# Fitting a nanobody to a DUF4376 protein

How does a binder cover a greasy patch of helix while also satisfying the acidic, basic and polar groups around it? That is the problem posed by this site on the DUF4376 domain-containing protein of Aquitalea sp. USM4. Every structure and binding verdict here is a prediction from a modelled interface, and none is measured.

Target: MVRIAIIRINHMTIWFNKKDGTLHDDMDGAALALPGWPQGMVKATAEQINPPATLAIVQSTQSAVIDQAYSAAVTADISFTTAAGVTATFQADPDSQQVLSVSLQGYERAGAVPDGFFWKATDNTKVPFTLTDLGALDKAMLDRGWVAFQKKTTLKEAIAAATTVAEVQSITWS

Starting nanobody: DVQLQASGGGSVQAGGSLRLSCVASQNIYDFNSMGWYRQVPGSQRERVALIVDDFPNYAGSVEGRFTISRDNAKNSIYLQMNNLKPEDSAVYYCRAYDDSDYWGQGTQVTVSS

In silico complex, binder last:
Amino acid sequence: MVRIAIIRINHMTIWFNKKDGTLHDDMDGAALALPGWPQGMVKATAEQINPPATLAIVQSTQSAVIDQAYSAAVTADISFTTAAGVTATFQADPDSQQVLSVSLQGYERAGAVPDGFFWKATDNTKVPFTLTDLGALDKAMLDRGWVAFQKKTTLKEAIAAATTVAEVQSITWS
Amino acid sequence: DVQLQASGGGSVQAGGSLRLSCVASQNIYDFNSMGWYRQVPGSQRERVALIVDDFPNYAGSVEGRFTISRDNAKNSIYLQMNNLKPEDSAVYYCRAYDDSDYWGQGTQVTVSS
């Protein structure tokens, strides 16, 4: 079986088949004598062994890492303080954001929340909430999302503009 | 543990109607939301409708055709599905959500041309 060669640092020769673009490790010369060794191959250049597409792959990979960090940042639990001064931590996963959005829109149309209305914190504490508090929590999530979106955009633009693998790898969410 | 029992699926011709029911084993007041999701083989489950208190929310593809409702006395939610299309064919799952997910077993809806 012809083995697809990977980059190795010492003592093997990598050959390039111009007909199909494949790379072949001669196994320090031993494979040249095997039946079926392709004829007319040339020694692979360093660029054929390690093509410039490596930068594009690293750019794509690092851009995806930034996307994942963004998603985590905008869905993390959120600390919030009500107008009455109660501070608690609330879920902000996508389902919880949707519950908040539906609740806020519904009570805005109704003009008020019911007597005794509350929002549950991550520890299941029932925190008294006003309609104003619902809107402020929603705004806090939106404001965090806007900041995170701008950060994501800046980092992805830097990744796309980078000219070396090392430069790309230095661009992180931190 | 929370039990959700979905029912009301079946086969209908395009343009027909079905009503799905989901009965919970506990008071549905305790959930942050309840809703209906659907899945065709090989795809992710997708939201069809959800209800928060008495406020419904619909996927765009079903808005105007489907109506979610709840009956707190029966610990139940319902999905009235009107003007059904072949693309509505799926397994429909009832969901209840608070800080945990609870899912029913699903009920098959098949809409033929």

Numbering runs sequentially along each chain, without an antibody scheme. Initially, the binder's CDR2 lies against the target helix bearing V99, V102 and Y107, while CDR3 meets target Q91, D93 and D95. Each mutant is made from, and compared with, the template, the best design so far.

## 1. N32→Y/Y97→L

Could N32→Y/Y97→L strengthen the binder's hold on the target?

Prediction: No, it likely reduces binding sharply.

In the template, binder N32 rests on target V99, and binder Y97 hydrogen-bonds to target Q91, D93 and S96. The mutant cannot be placed reliably. Tyrosine may crowd position 32, or leucine may substitute poorly for a flat ring.

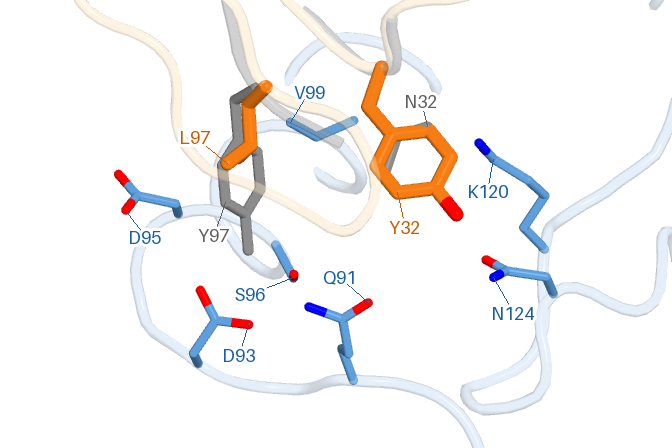
N32→Y/Y97→L overlaid on the template pose near target Q91, D93 and V99, with old side chains gray, new ones orange and target residues blue. Here and below, any dashes link polar atoms that lie close in one sampled model; the description keeps to bonds found in a majority of the models.

## 2. R95→I/D98→R

How would you describe the impact of R95→I/D98→R on binding?

Prediction: Strongly negative, most likely.

Within CDR3, R95 forms a salt bridge with target D95, and D98 grazes target Q91 and K120. Isoleucine cannot pair with an acid, and the new arginine may repel the lysine. Either could explain why no convincing complex emerges.

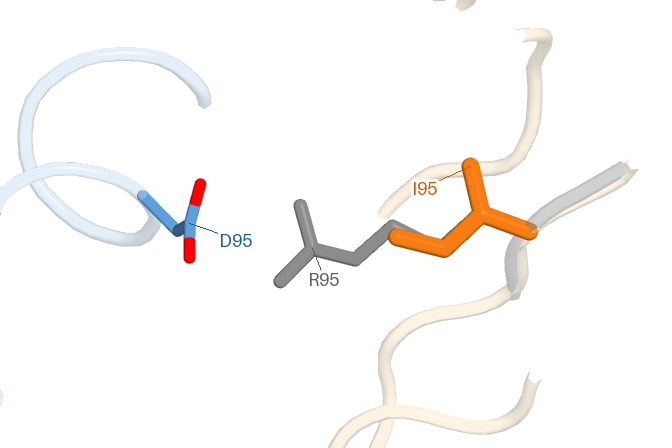
R95→I overlaid on the template pose beside target D95.

## 3. N32→P/F55→N

Evaluate N32→P/F55→N: better binder, worse binder, or equivalent?

Prediction: A much worse binder.

Binder F55 covers target G106 and Y107, where glycine leaves room for a ring. Small, polar asparagine probably covers this patch poorly, while proline may bend CDR1 away from target V99. The mutant's placement is uncertain.

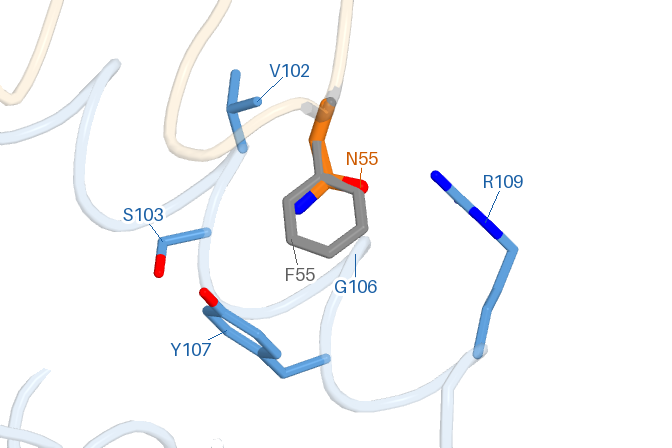
F55→N overlaid on the template pose near target G106 and Y107.

## 4. N57→K/S100→R

If we make N57→K/S100→R, do we lose affinity?

Prediction: No, we are expected to gain it.

Binder N57 in CDR2 sits against target V102, whereas lysine only brushes target Q98 and V102. Neither residue at binder position 100 makes a lasting contact. Elsewhere, binder D30 gains a backbone hydrogen bond to target K120, so the benefit may be indirect. Both mutations enter the template.

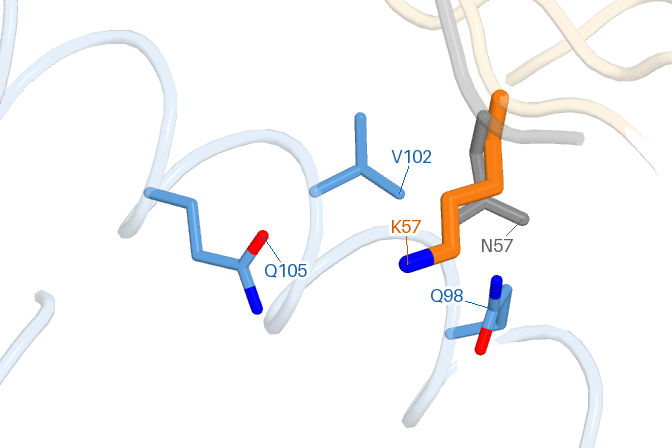
N57→K near target Q98, V102 and Q105.

## 5. S33→G/D99→G

Would you expect S33→G/D99→G to help this binder engage the target?

Prediction: No, it should hinder engagement severely.

Binder S33 only skims target V99, and binder D99 scarcely reaches target Q91 and N124, yet the mutant has no dependable bound arrangement. Such light contacts do not explain the loss. Perhaps adding glycine to CDR1 and CDR3 together loosens this particular template too much.

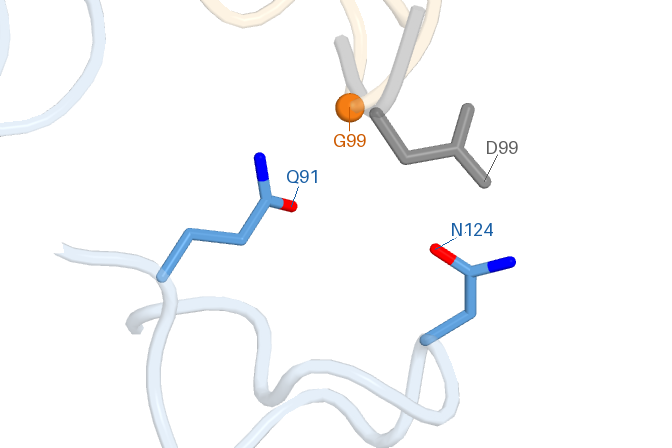
D99→G overlaid on the template pose near target Q91 and N124.

## 6. V52→Q/Y97→R

Does V52→Q/Y97→R give better affinity than the template has?

Prediction: No, far poorer computed affinity.

Binder V52 nestles against target V99 and V102, a nonpolar surface that offers glutamine's amide little. Arginine at binder position 97 might suit the nearby acids, but it removes the ring lying on target D95. Either change could account for the poorly defined complex.

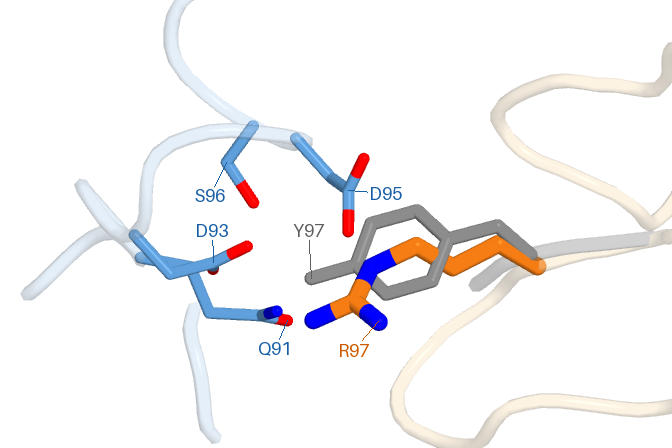
Y97→R overlaid on the template pose near target Q91, D93, D95 and S96.

## 7. D101→S

Could D101→S boost binding to the target?

Prediction: Yes, it likely does.

Binder D101 in CDR3 holds a negative charge close to target D95. Serine is neutral and makes no persistent contact in this model, so the gain probably comes from relieving repulsion. A mutation can help without adding a bond, and S101 joins the template.

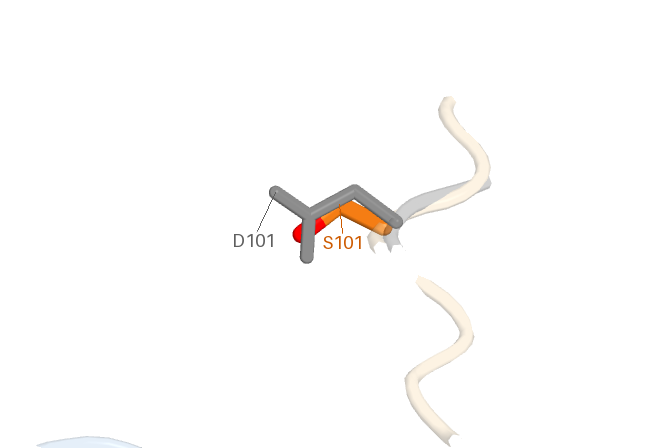
D101→S, with no target residue close enough to draw.

## 8. Y97→F

What impact would Y97→F have on binding?

Prediction: Negligible, most likely.

Removing the hydroxyl costs the hydrogen bonds to target Q91, D93 and S96, but phenylalanine lies against target D95, S96 and V99. The ring therefore seems to matter more than those bonds, which must compete with water. The template keeps tyrosine.

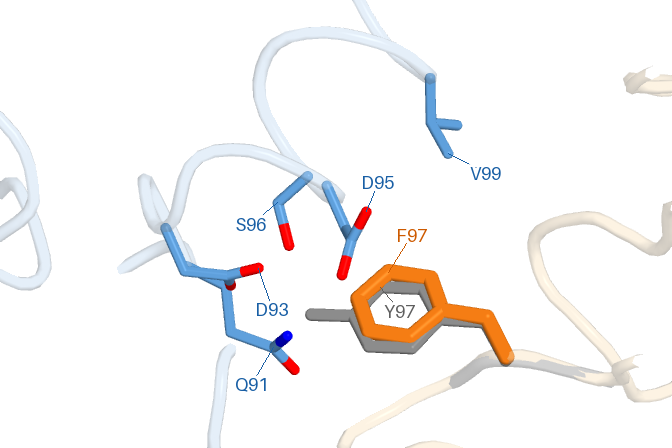
Y97→F among target Q91, D93, D95, S96 and V99.

## 9. Y29→E/S33→G

Does Y29→E/S33→G make a better, worse or equivalent binder?

Prediction: A better binder.

Binder Y29 has no regular partner, and glutamate merely brushes target F118. Glycine, like serine, skims target V99. The larger shifts lie elsewhere: binder D30 gains a salt bridge with target K126, binder N32 moves from target V99 to W119, and binder Y97 gives up side-chain hydrogen bonds to target Q91 and D93.

CDR1 appears to settle against the target's strands, and both mutations carry forward. S33→G also occurs in mutant 5, so its context evidently matters.

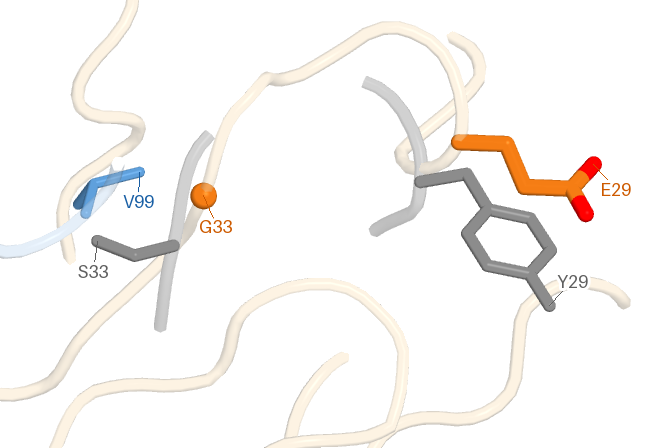
Y29→E/S33→G, shown with target V99.

## 10. V52→L/F55→M

If we make V52→L/F55→M, do we lose affinity?

Prediction: Yes, predicted affinity falls steeply.

Binder V52 fits against target V99, V102 and S103, and binder F55 against target G106 and Y107. Both replacements remain hydrophobic, yet the mutant finds no trustworthy orientation. Shape probably counts here, since leucine reaches farther than valine and methionine lacks a flat face.

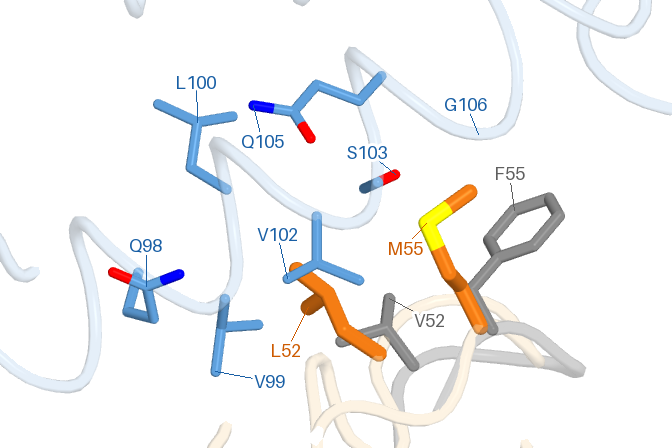
V52→L/F55→M overlaid on the template pose near target V99, V102, S103 and G106.

## 11. N32→M/D98→N

Should N32→M/D98→N help the binder engage?

Prediction: No, it should hinder engagement greatly.

Methionine still touches target W119 and K120 but loses binder N32's hydrogen bond to that lysine's backbone. At binder position 98, a salt bridge to the same lysine becomes a hydrogen bond. Other losses include binder R100's salt bridge with target D77. The missing backbone bond is a plausible cause, though the pair cannot isolate it.

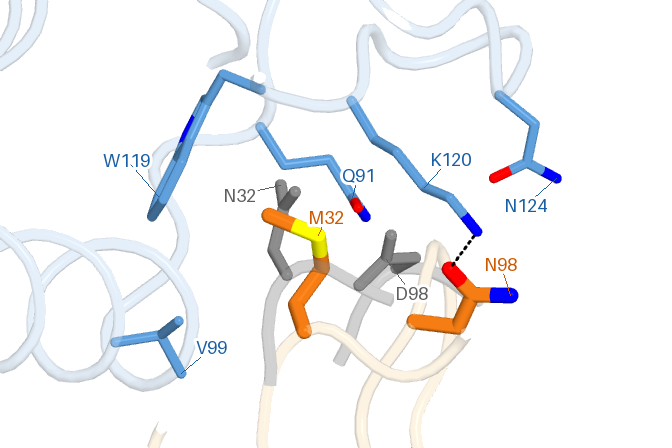
N32→M/D98→N near target W119 and K120.

## 12. G33→V/L50→Y

Does G33→V/L50→Y improve on the template's affinity?

Prediction: No, modelled affinity is much poorer.

Binder G33 lies just within reach of target V99, and binder L50 presses on target Q98 and V102. Both mutations add bulk facing the helix. Crowding may be why the mutant cannot be seated with confidence.

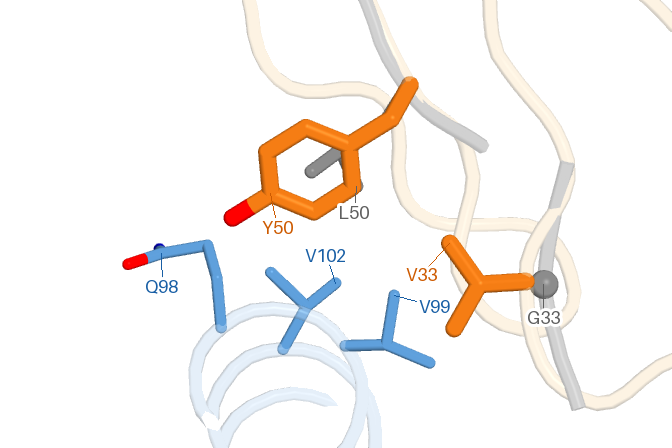
G33→V/L50→Y overlaid on the template pose near target Q98, V99 and V102.

## 13. K57→I

Could K57→I tighten binding?

Prediction: No, it likely weakens binding greatly.

Isoleucine meets target Q98 and V102 just as lysine does, while binder L50 shifts from target V102 to V99. These contacts hardly explain so large a drop. The position may prefer a flexible, polar-tipped side chain to a branched, greasy one.

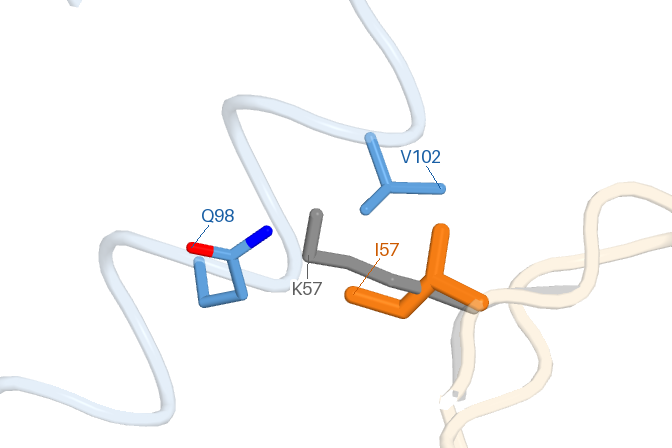
K57→I beside target Q98 and V102.

## 14. E29→L/N32→Y

How would you describe the effect of E29→L/N32→Y on binding?

Prediction: Very negative, most likely.

Binder E29 only grazes target F118, whereas binder N32 fits against target W119 and bonds to the K120 backbone. No reliable complex results. Every mutant replacing N32 so far fares badly, suggesting a need for its small amide, although each carries a second mutation.

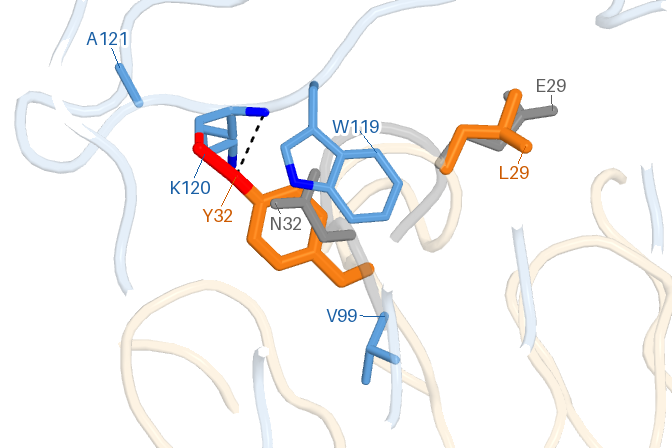
E29→L/N32→Y, shown with target V99, W119, K120 and A121.

## 15. D98→A

Evaluate D98→A: better, worse, or equivalent?

Prediction: A better binder.

Alanine surrenders the salt bridge to target K120, only brushing it and target Q91. However, binder R95 gains a salt bridge with target D93, and binder D99 settles on target T122. A smaller residue may let CDR3 seat better, outweighing losses that include binder Y97's backbone bond to target Q91.

A98 enters the template. Because the charge here appears dispensable, suspicion in mutant 11 leans further toward N32→M.

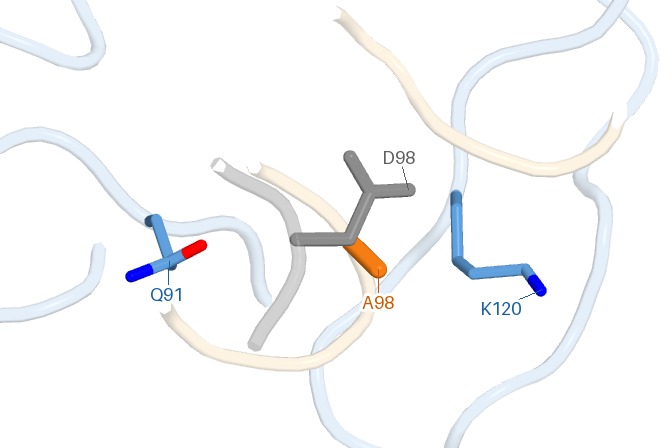
D98→A near target Q91 and K120.

## 16. D30→P/D53→G

If we make D30→P/D53→G, do we lose affinity?

Prediction: Yes, expected affinity drops sharply.

Binder D30 pairs with target K126 and makes a backbone hydrogen bond to target K120, while binder D53 hydrogen-bonds to target Y107. The mutations remove both carboxylates and alter backbone flexibility. Losing either anchor could explain the mutant's uncertain placement.

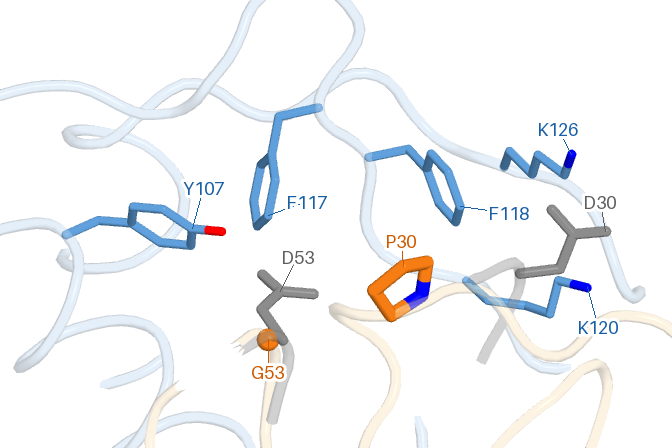
D30→P/D53→G overlaid on the template pose near target Y107, K120 and K126.

## 17. D54→I/D99→G

Would you expect D54→I/D99→G to help engagement?

Prediction: No, modelled engagement seems unaffected.

Binder position 54 has no consistent target partner either way. Glycine loosens binder D99's packing against target T122 and N124, and binder D30 loses its backbone bond to target K120. Binder R100 now leans on target T122, perhaps compensating. The template stays unchanged.

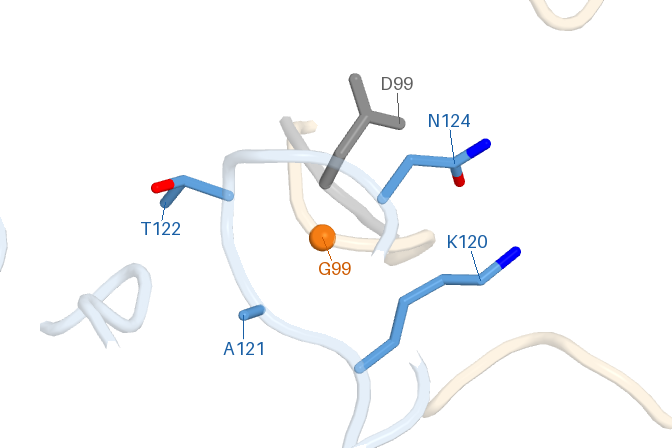
D99→G near target K120, A121, T122 and N124.

## What does this target want?

The best design is mutant 15, carrying Y29→E/S33→G/N57→K/D98→A/S100→R/D101→S. It is predicted to bind far better than the starting nanobody, with a confidently modelled interface.

Final sequence: DVQLQASGGGSVQAGGSLRLSCVASQNIEDFNGMGWYRQVPGSQRERVALIVDDFPKYAGSVEGRFTISRDNAKNSIYLQMNNLKPEDSAVYYCRAYADRSYWGQGTQVTVSS

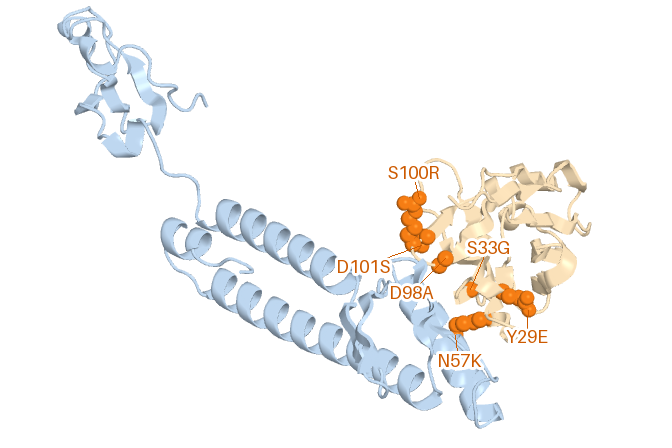
The final complex, with the target pale blue, the binder pale orange and side chains that differ from the start as orange spheres.

Along the target helix, the predictions favor closely fitted hydrophobic residues at binder L50, V52 and F55, flanked by D53 bonding to target Y107 and by lysine at 57. Against the strands, they favor an acid at binder position 30 for target K126 and a small amide at 32 for the backbone of target K120. Most of this evidence comes from paired mutations, so individual roles remain inferences.

Around target D93 and D95, the predictions favor positive charge, supplied by binder R95 and framework R47, with framework Y37 adding a hydrogen bond. They also favor an aromatic ring at binder position 97 and small, neutral residues at 98 and 101. They argue against an acid facing target D95, isoleucine at binder position 57, and extra bulk where the binder already fits snugly against the helix.